The target is a RelE-family toxin from a toxin-antitoxin system of the Microgenomates group.

Target sequence: MPLQLNTTPDFWKDIKFLQKHTKKKELKPYFNDGEFNSLDDAGKISCIPYINAIKNYIENSLTNLDGISDKYDRQPFLTYGWTIRKLRYAIDSNQGKSKGARLIFCINSNNLLFVYINIKKFCADERKLENEFMTRIKNYILP

Starting minibinder sequence: EKQYIVKVSGIDEDLKSARVKIESADKSDPVEVLSIKSKKGVLTFKIKIDGKEFTFFILRDKDGKLQVLIPNGKNLRVELD

Modelled complex:
Amino acid sequence: MPLQLNTTPDFWKDIKFLQKHTKKKELKPYFNDGEFNSLDDAGKISCIPYINAIKNYIENSLTNLDGISDKYDRQPFLTYGWTIRKLRYAIDSNQGKSKGARLIFCINSNNLLFVYINIKKFCADERKLENEFMTRIKNYILP
Amino acid sequence: EKQYIVKVSGIDEDLKSARVKIESADKSDPVEVLSIKSKKGVLTFKIKIDGKEFTFFILRDKDGKLQVLIPNGKNLRVELD
């Protein structure tokens, strides 16, 4: 029953990208104060409680994944037992839904895999986004 | 690809590293502990098994339950206690 949380290598590059290309103030709603001050190899430590909070949110919602996420299931990943979903996570109640984080994750019976994270203002092209995260999933899951 | 299992015990409520023990489940693949660091409620483990380095984290969630996160853990599983 307990899922082991894994990430793709590119997931941590997504965090570094957000730190580099947004003002620190704009990232704050997506991280606690300690997490977002360092987004290099040491920054993984500062982001861990936030990433774990998202993991727990997903695990507590396993019987209602359709209520918290959108499906992106594809072959051959389904045949290998992996489902693919996009989580919509709104963390800023102050300004509405436009500041939500976008997380792509995959689940099989034993693992939760975080593939991609960004904020809405950098997700301008939905087809380009889908091509990007599908490539990451292929490289991680398939031989 | 070979899967590795490590067992971690001795984690106290304060997540201090002093009493933590790490063992490989398979005696033929002994684990070398490179570091265990405790910072801001997160234990960070760096280990080496079969010439391969792994990093993983252990923390308590808001309900006090131990949680494990393994960034590149395709070939590693961590068992608590």
């Amino acid at each position: 029953m307990p899922l082991q949380l894994n990430t793709t290598p590119d997931f941590w590059k997504d965090i570094k990208f957000l730190q580099k290309h947004t003002k620190k103030k704009e990232l704050k709603p997506y991280f606690n104060d300690g997490e977002f001050n360092s987004l290099d190899d040491a920054g993984k430590i500062s982001c861990i409680p936030y990433i774990n909070a998202i993991k727990n949110y997903i695990e507590n919602s396993l019987t209602n994944l359709d209520g918290i996420s959108d499906k992106y299931d594809r072959q051959p990943f389904l045949t290998y037992g992996w489902t693919i979903r996009k989580l919509r996570y709104a963390i800023d109640s102050n300004q509405g839904k436009s500041k939500g984080a976008r997380l792509i994750f995959c689940i099989n019976s034993n693992n939760l895999l975080f593939v991609y994270i960004n904020i809405k203002k950098f997700c301008a092209d939905e087809r380009k986004l889908e091509n990007e995260f599908m490539t990451r999933i292929k490289n991680y899951i398939l031989p | 690809e070979k899967q590795y299992i490590v067992k971690v015990s001795g984690i106290d409520e304060d997540l201090k590293s002093a009493r933590v023990k790490i063992e490989s489940a398979d005696k033929s693949d002994p684990v070398e502990v490179l570091s265990i660091k405790s910072k801001k409620g997160v234990l960070t483990f760096k280990i080496k098994i079969d010439g391969k380095e792994f990093t993983f984290f252990i923390l308590r969630d808001k309900d006090g339950k131990l949680q494990v996160l393994i960034p590149n853990g395709k070939n590693l599983r961590v068992e608590l206690d």

Nothing here is measured; all structures and outcomes are computed predictions.

## Variant 1

Would F57E, D61E and L76E together be a step backward for this binder?

Prediction: Yes, modelled binding worsens greatly, and no reliable pose emerges. The binder's Phe57 originally rests against target Lys44, Ile45 and Ile48, while its Asp61 grazes the target and its Leu76 backbone bonds to target Gln4. Glutamate probably suits the isoleucines poorly, though no edit is isolated. The starting design remains the template, the best so far.

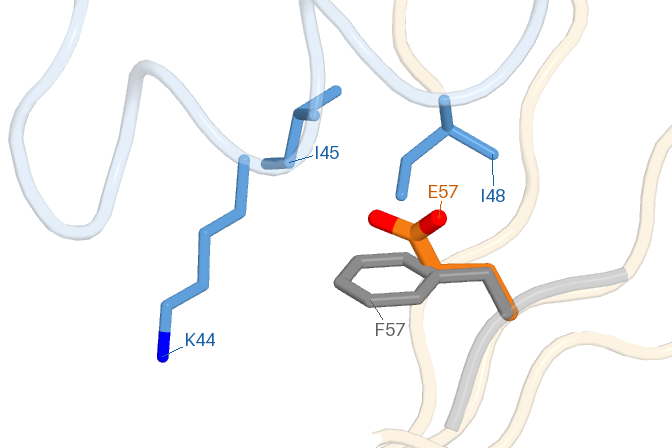
F57E overlaid on the template pose near target Lys44, Ile45 and Ile48, with the old side chain gray, the new orange and target residues blue. Throughout, dashed lines are the polar contacts of just the one model drawn; the text goes by what most predictions agree on, which may be fewer bonds.

## Variant 2

What does L59M do to the interaction with the target?

Prediction: It tightens the modelled interaction, and L59M enters the template. On binder strand 5, leucine contacts target Ile48, Pro49 and Asn52, whereas methionine keeps only Ile48. Its flexibility may let neighbouring strand 6 settle: that strand loses some contacts but gains target Trp12, Lys44 and a backbone hydrogen bond to Thr7 through binder Leu69, Pro71 and Ile70, respectively.

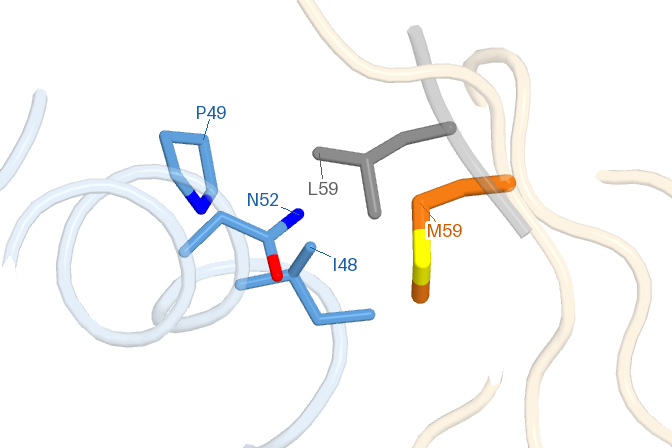
L59M beside target Ile48, Pro49 and Asn52.

## Variant 3

What is the call on T44Y, L69I and N72S: keep, cut, or indifferent?

Prediction: Cut; expected binding is far worse, and the binder cannot be placed reliably. Template Leu69 contacts target Leu5, Trp12 and Ile48, binder Asn72 meets target Pro9, and binder Thr44 is peripheral. Isoleucine's branching near the backbone may fit that hydrophobic patch badly, but any of the edits could be responsible.

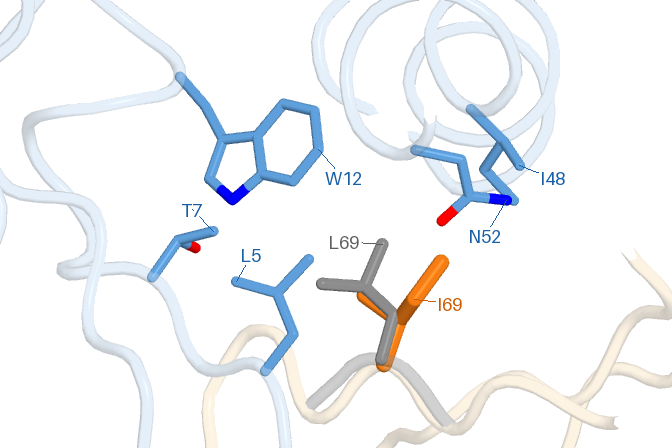
L69I overlaid on the template pose near target Leu5, Trp12 and Ile48.

## Variant 4

Would V78Q help or hurt the interaction?

Prediction: Hurt, severely, leaving no credible modelled complex. Val78, on binder strand 7, hydrogen-bonds to target Gln4 through its backbone. Glutamine could do the same, so this contact does not explain the loss.

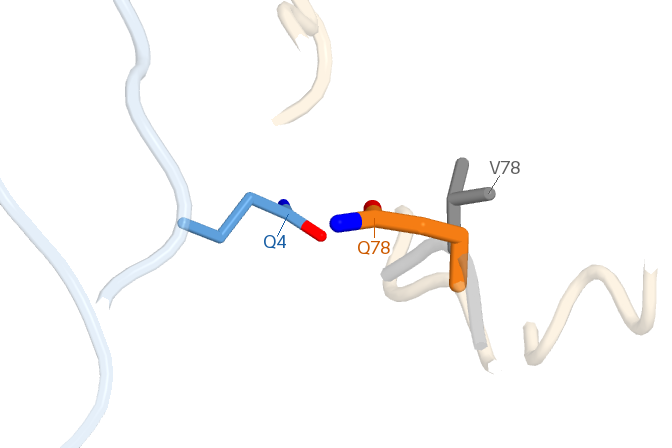
V78Q overlaid on the template pose near target Gln4.

## Variant 5

Do F57R, V68I and G73A reduce the binder's affinity?

Prediction: Yes, computed affinity falls sharply and the pose becomes uncertain. Binder Val68 and Gly73 only skim the target, which makes F57R the likeliest cause, though unproven. It swaps an aromatic ring for a positive charge beside target Lys44, Ile45 and Ile48.

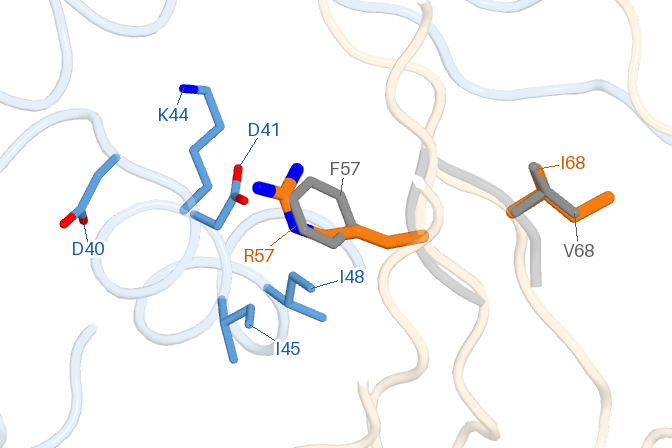
F57R and V68I overlaid on the template pose, with target Asp41, Lys44, Ile45 and Ile48.

## Variant 6

Would N72Q be a step backward?

Prediction: Yes, a large one for modelled binding, with no dependable pose. Asn72, on binder strand 6, lies against target Pro9. Glutamine keeps the amide and adds just one methylene, so the contact hardly accounts for such a drop.

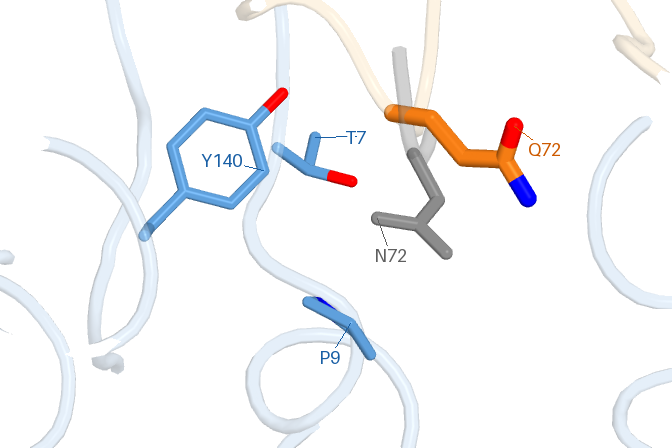
N72Q overlaid on the template pose near target Thr7, Pro9 and Tyr140.

## Variant 7

What do L69R, I70L and K74Y do to the interaction?

Prediction: They loosen the modelled interaction drastically, and no convincing pose remains. In the template, binder Ile70 pairs its backbone with target Leu5 and Thr7, and binder Lys74 bonds to the backbone of target Tyr140. Either could be disturbed, while L69R plausibly buries a charge among target Leu5, Trp12 and Ile48.

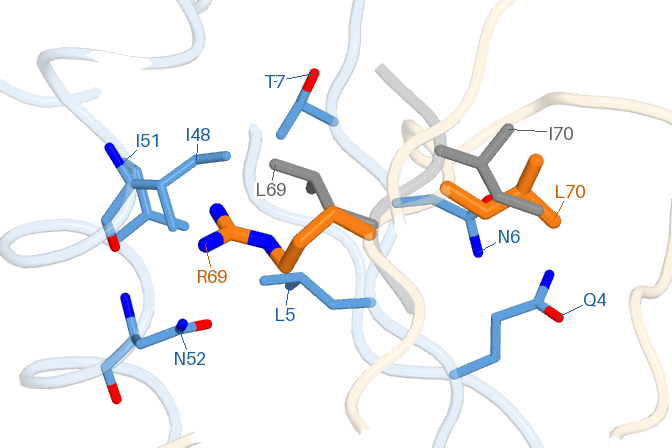
L69R and I70L overlaid on the template pose near target Leu5, Thr7 and Ile48.

## Variant 8

What is the call on V68R: keep, cut, or indifferent?

Prediction: Cut; expected binding is much worse, with no settled pose. Binder Val68 only brushes target Leu5, so lost contact explains little. Valine favors strands and may help strand 6 hold its shape for pairing with the target.

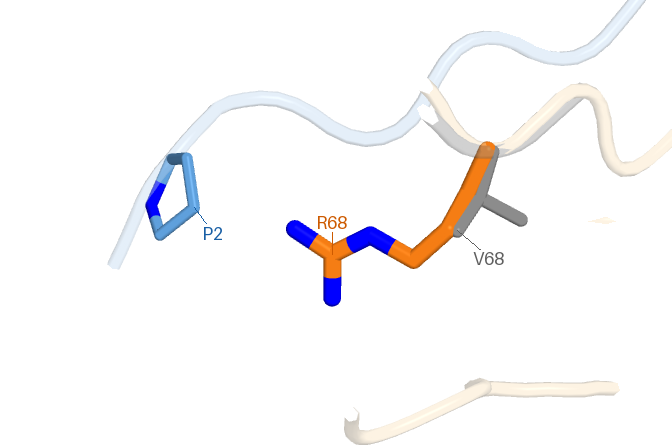
V68R overlaid on the template pose near target Pro2.

## Variant 9

Would T55E help or hurt the interaction?

Prediction: Hurt; computed binding drops steeply. Thr55, on binder strand 5, grazes target Asp41. Glutamate forms a salt bridge with target Lys44 but also brings its charge close to that aspartate, and binder Ile70 loses its backbone bond to target Thr7. Repulsion and poorer pairing seem to outweigh the bridge.

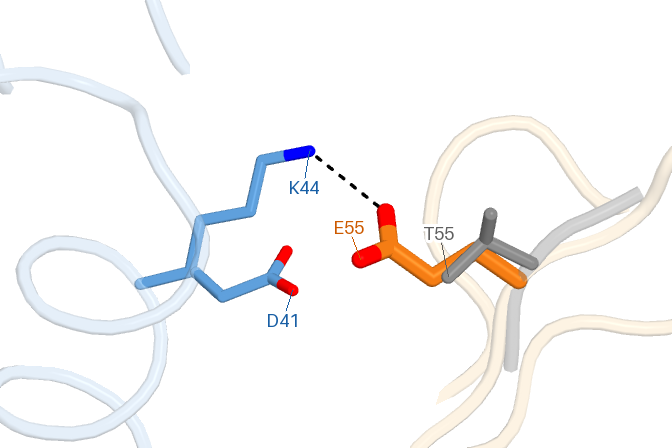
T55E beside target Asp41 and Lys44.

## Variant 10

Do M59K, K74V and R77P reduce the binder's affinity?

Prediction: Yes, expected affinity plunges, and no trustworthy pose is found. Template Arg77 hydrogen-bonds to target Pro2, Asn110 and Asn111; proline lacks those donors and tends to break strands. K74V removes the amine that bonds to target Tyr140, and M59K brings charge toward target Ile48. Each could contribute.

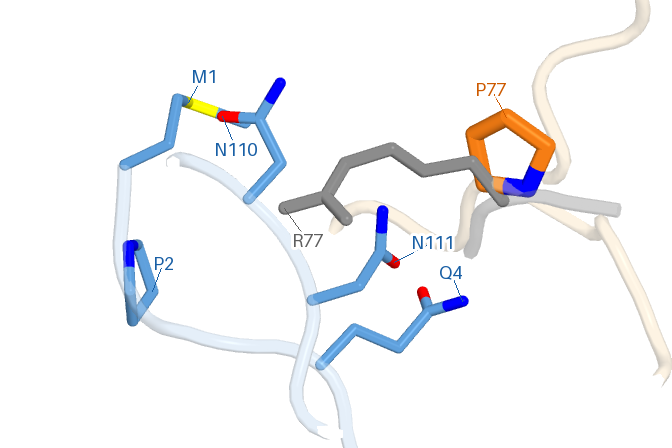
R77P overlaid on the template pose near target Pro2, Gln4, Asn110 and Asn111.

## Variant 11

Would E13P, L69M and P71T be a step backward?

Prediction: No, a step forward for modelled binding, and all three join the template. Binder Met69 keeps leucine's contacts with target Leu5 and Trp12 and trades Ile48 for Ile51. Binder Thr71 retains target Trp12 but gives up proline's contacts with Thr7 and Lys44, while binder loop position 13 makes no steady contact either way. A flexible methionine and a strand-friendly threonine may seat strand 6 better, but the credit cannot be divided.

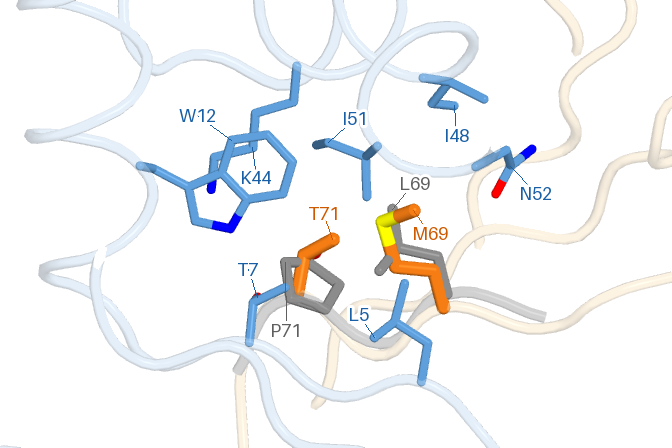
L69M and P71T near target Leu5, Trp12, Ile48 and Ile51.

## Variant 12

What does I70Y do to the interaction?

Prediction: It greatly loosens the computed interaction. Binder Ile70 lies against target Gln4 and Asn6 and pairs with the backbone of target Leu5 and Thr7. Tyrosine holds no lasting contact, suggesting that its bulky ring disrupts the strand pairing.

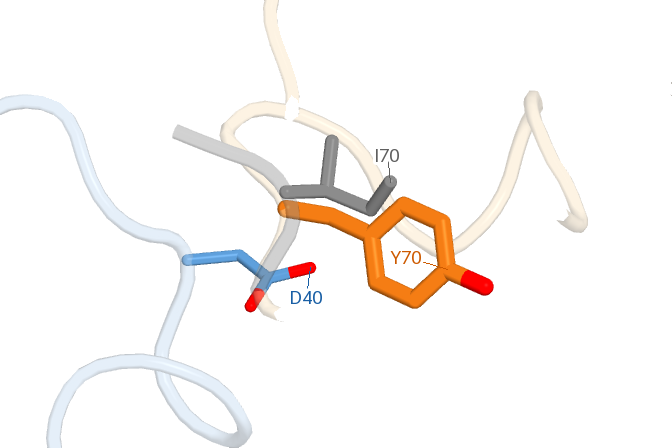
I70Y with the template overlaid on the new pose, showing target Asp40.

## Variant 13

What is the call on V42F, T55M and M59W: keep, cut, or indifferent?

Prediction: Cut; expected binding worsens. Binder Phe42 adds target Pro49 to valine's contacts with Ile45 and Ile48, binder Trp59 adds target Asn52, and binder Met55 stays peripheral. However, the hydrogen bond from binder Gln67 to target Lys55 is among the contacts lost, so the combined bulk may displace neighbours.

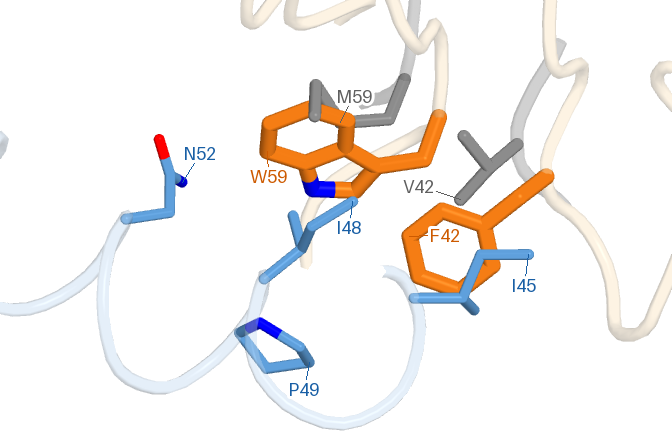
V42F and M59W beside target Ile45, Ile48, Pro49 and Asn52.

## Variant 14

Would F57D help or hurt the interaction?

Prediction: Hurt, badly, with no reliable modelled pose. Binder Phe57 covers Asp41, Lys44, Ile45 and Ile48 on the target's helical surface. Aspartate probably both strips away that hydrophobic cover and repels target Asp41.

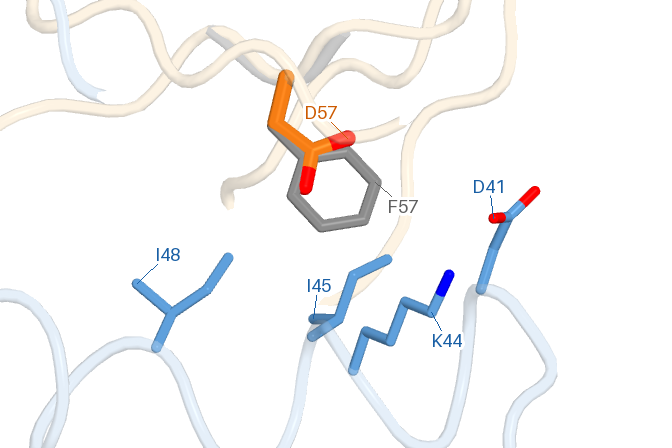
F57D overlaid on the template pose near target Asp41, Lys44, Ile45 and Ile48.

## Variant 15

Does Q67D reduce the binder's affinity?

Prediction: No, computed affinity stays about the same, and the template keeps Gln67. Its hydrogen bond to target Lys55 becomes a salt bridge, but binder Met69 and Thr71 lose touch with target Trp12, perhaps cancelling any gain.

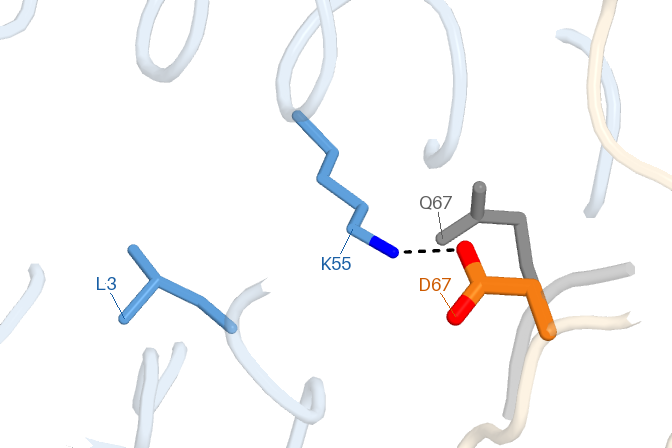
Q67D near target Leu3 and Lys55.

## Variant 16

Would K2E be a step backward?

Prediction: Yes, modelled binding is far worse. Neither residue at this binder loop position steadily touches the target. Contacts with target Asp41, Trp12 and Leu142 are lost elsewhere, but nothing at the edited site explains why.

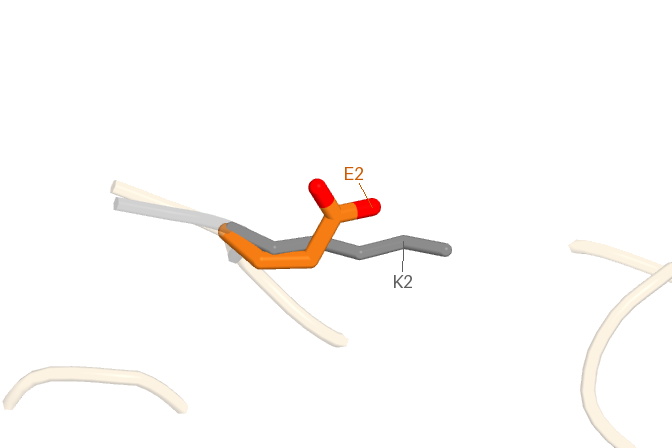
K2E with the template overlaid on the new pose and no target residue close enough to draw.

## Variant 17

What does M59Y do to the interaction?

Prediction: It tightens the modelled interaction, and Tyr59 enters the template. Tyrosine keeps methionine's contact with target Ile48, then also rests against target Asn52 and hydrogen-bonds to it. A ring with a polar tip appears to suit this border between hydrophobic and polar surface.

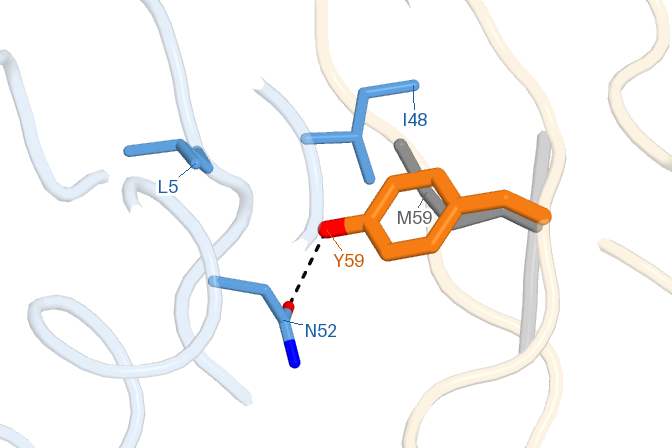
M59Y near target Leu5, Ile48 and Asn52.

## Variant 18

What is the call on T44V, D61N and R77L: keep, cut, or indifferent?

Prediction: Cut; expected binding is far weaker and the pose is unresolved. Binder Thr44 contacts target Asp41, and binder Asp61 skims target Asn52. Leucine cannot reproduce the bonds from binder Arg77 to the backbone of target Pro2 and Asn110, a plausible cause that is not tested alone.

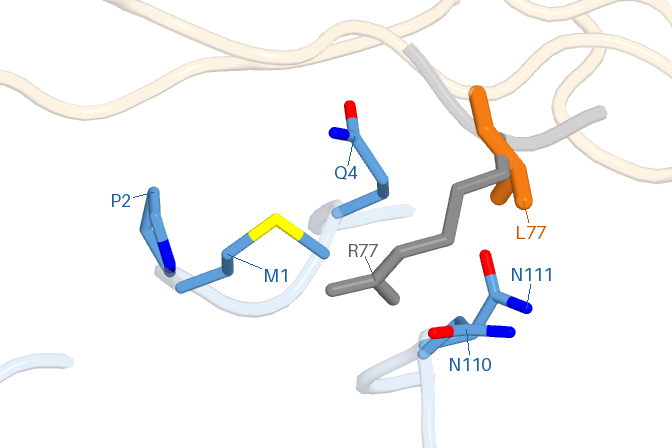
R77L near target Pro2, Gln4 and Asn110.

## Variant 19

Would K39R help or hurt the interaction?

Prediction: Neither, really; computed binding holds, and the template keeps Lys39. On binder strand 3, lysine touches target Ala42, and arginine also reaches target Ile45. With the charge unchanged, the extra reach seems to add little.

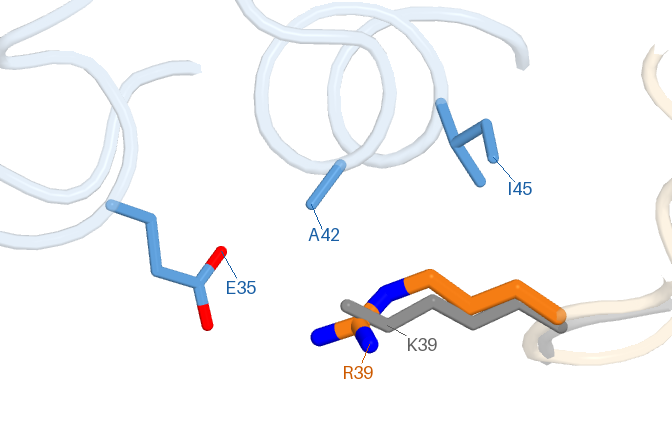
K39R near target Glu35, Ala42 and Ile45.

## Which design ranks highest?

Variant 17 does, with predicted binding far better than the starting design's. Relative to the start, it carries E13P, L59Y, L69M and P71T.

Final sequence: EKQYIVKVSGIDPDLKSARVKIESADKSDPVEVLSIKSKKGVLTFKIKIDGKEFTFFIYRDKDGKLQVMITNGKNLRVELD

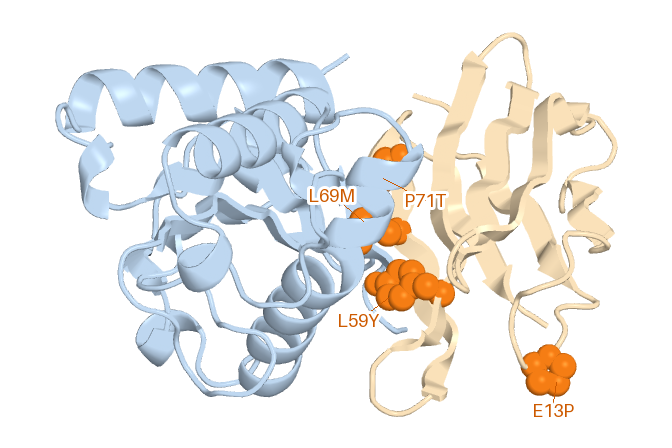
The whole final complex, with the target pale blue, the binder pale orange and side chains that differ from the start as orange spheres.

## What does this target want from a binder?

The predictions favor a binder strand paired with the target's, flanked by hydrophobic side chains. Binder Ile70 supplies the pairing with target Leu5 and Thr7, and compact, strand-favoring residues appear preferable there and at binder positions 68 and 78. Binder Met69 and Thr71, favored only as part of a combined edit, meet target Trp12. Binder Val42 and Phe57 cover target Ile45 and Ile48, and binder Tyr59 extends that cover with a hydrogen bond to target Asn52.

Around this core, the favored design keeps polar side chains: binder Lys74 and Arg77 reach the target backbone, binder Gln67 bonds to target Lys55 (aspartate does about as well), and binder Lys40 and Lys46 form salt bridges with target Glu35 and Asp41.

On the binder, the predictions argue against charge at position 57, glutamate at 55, arginine at 68, tyrosine at 70 and several bulky additions at once. They also disfavor K2E, N72Q and V78Q, for reasons the contacts leave open.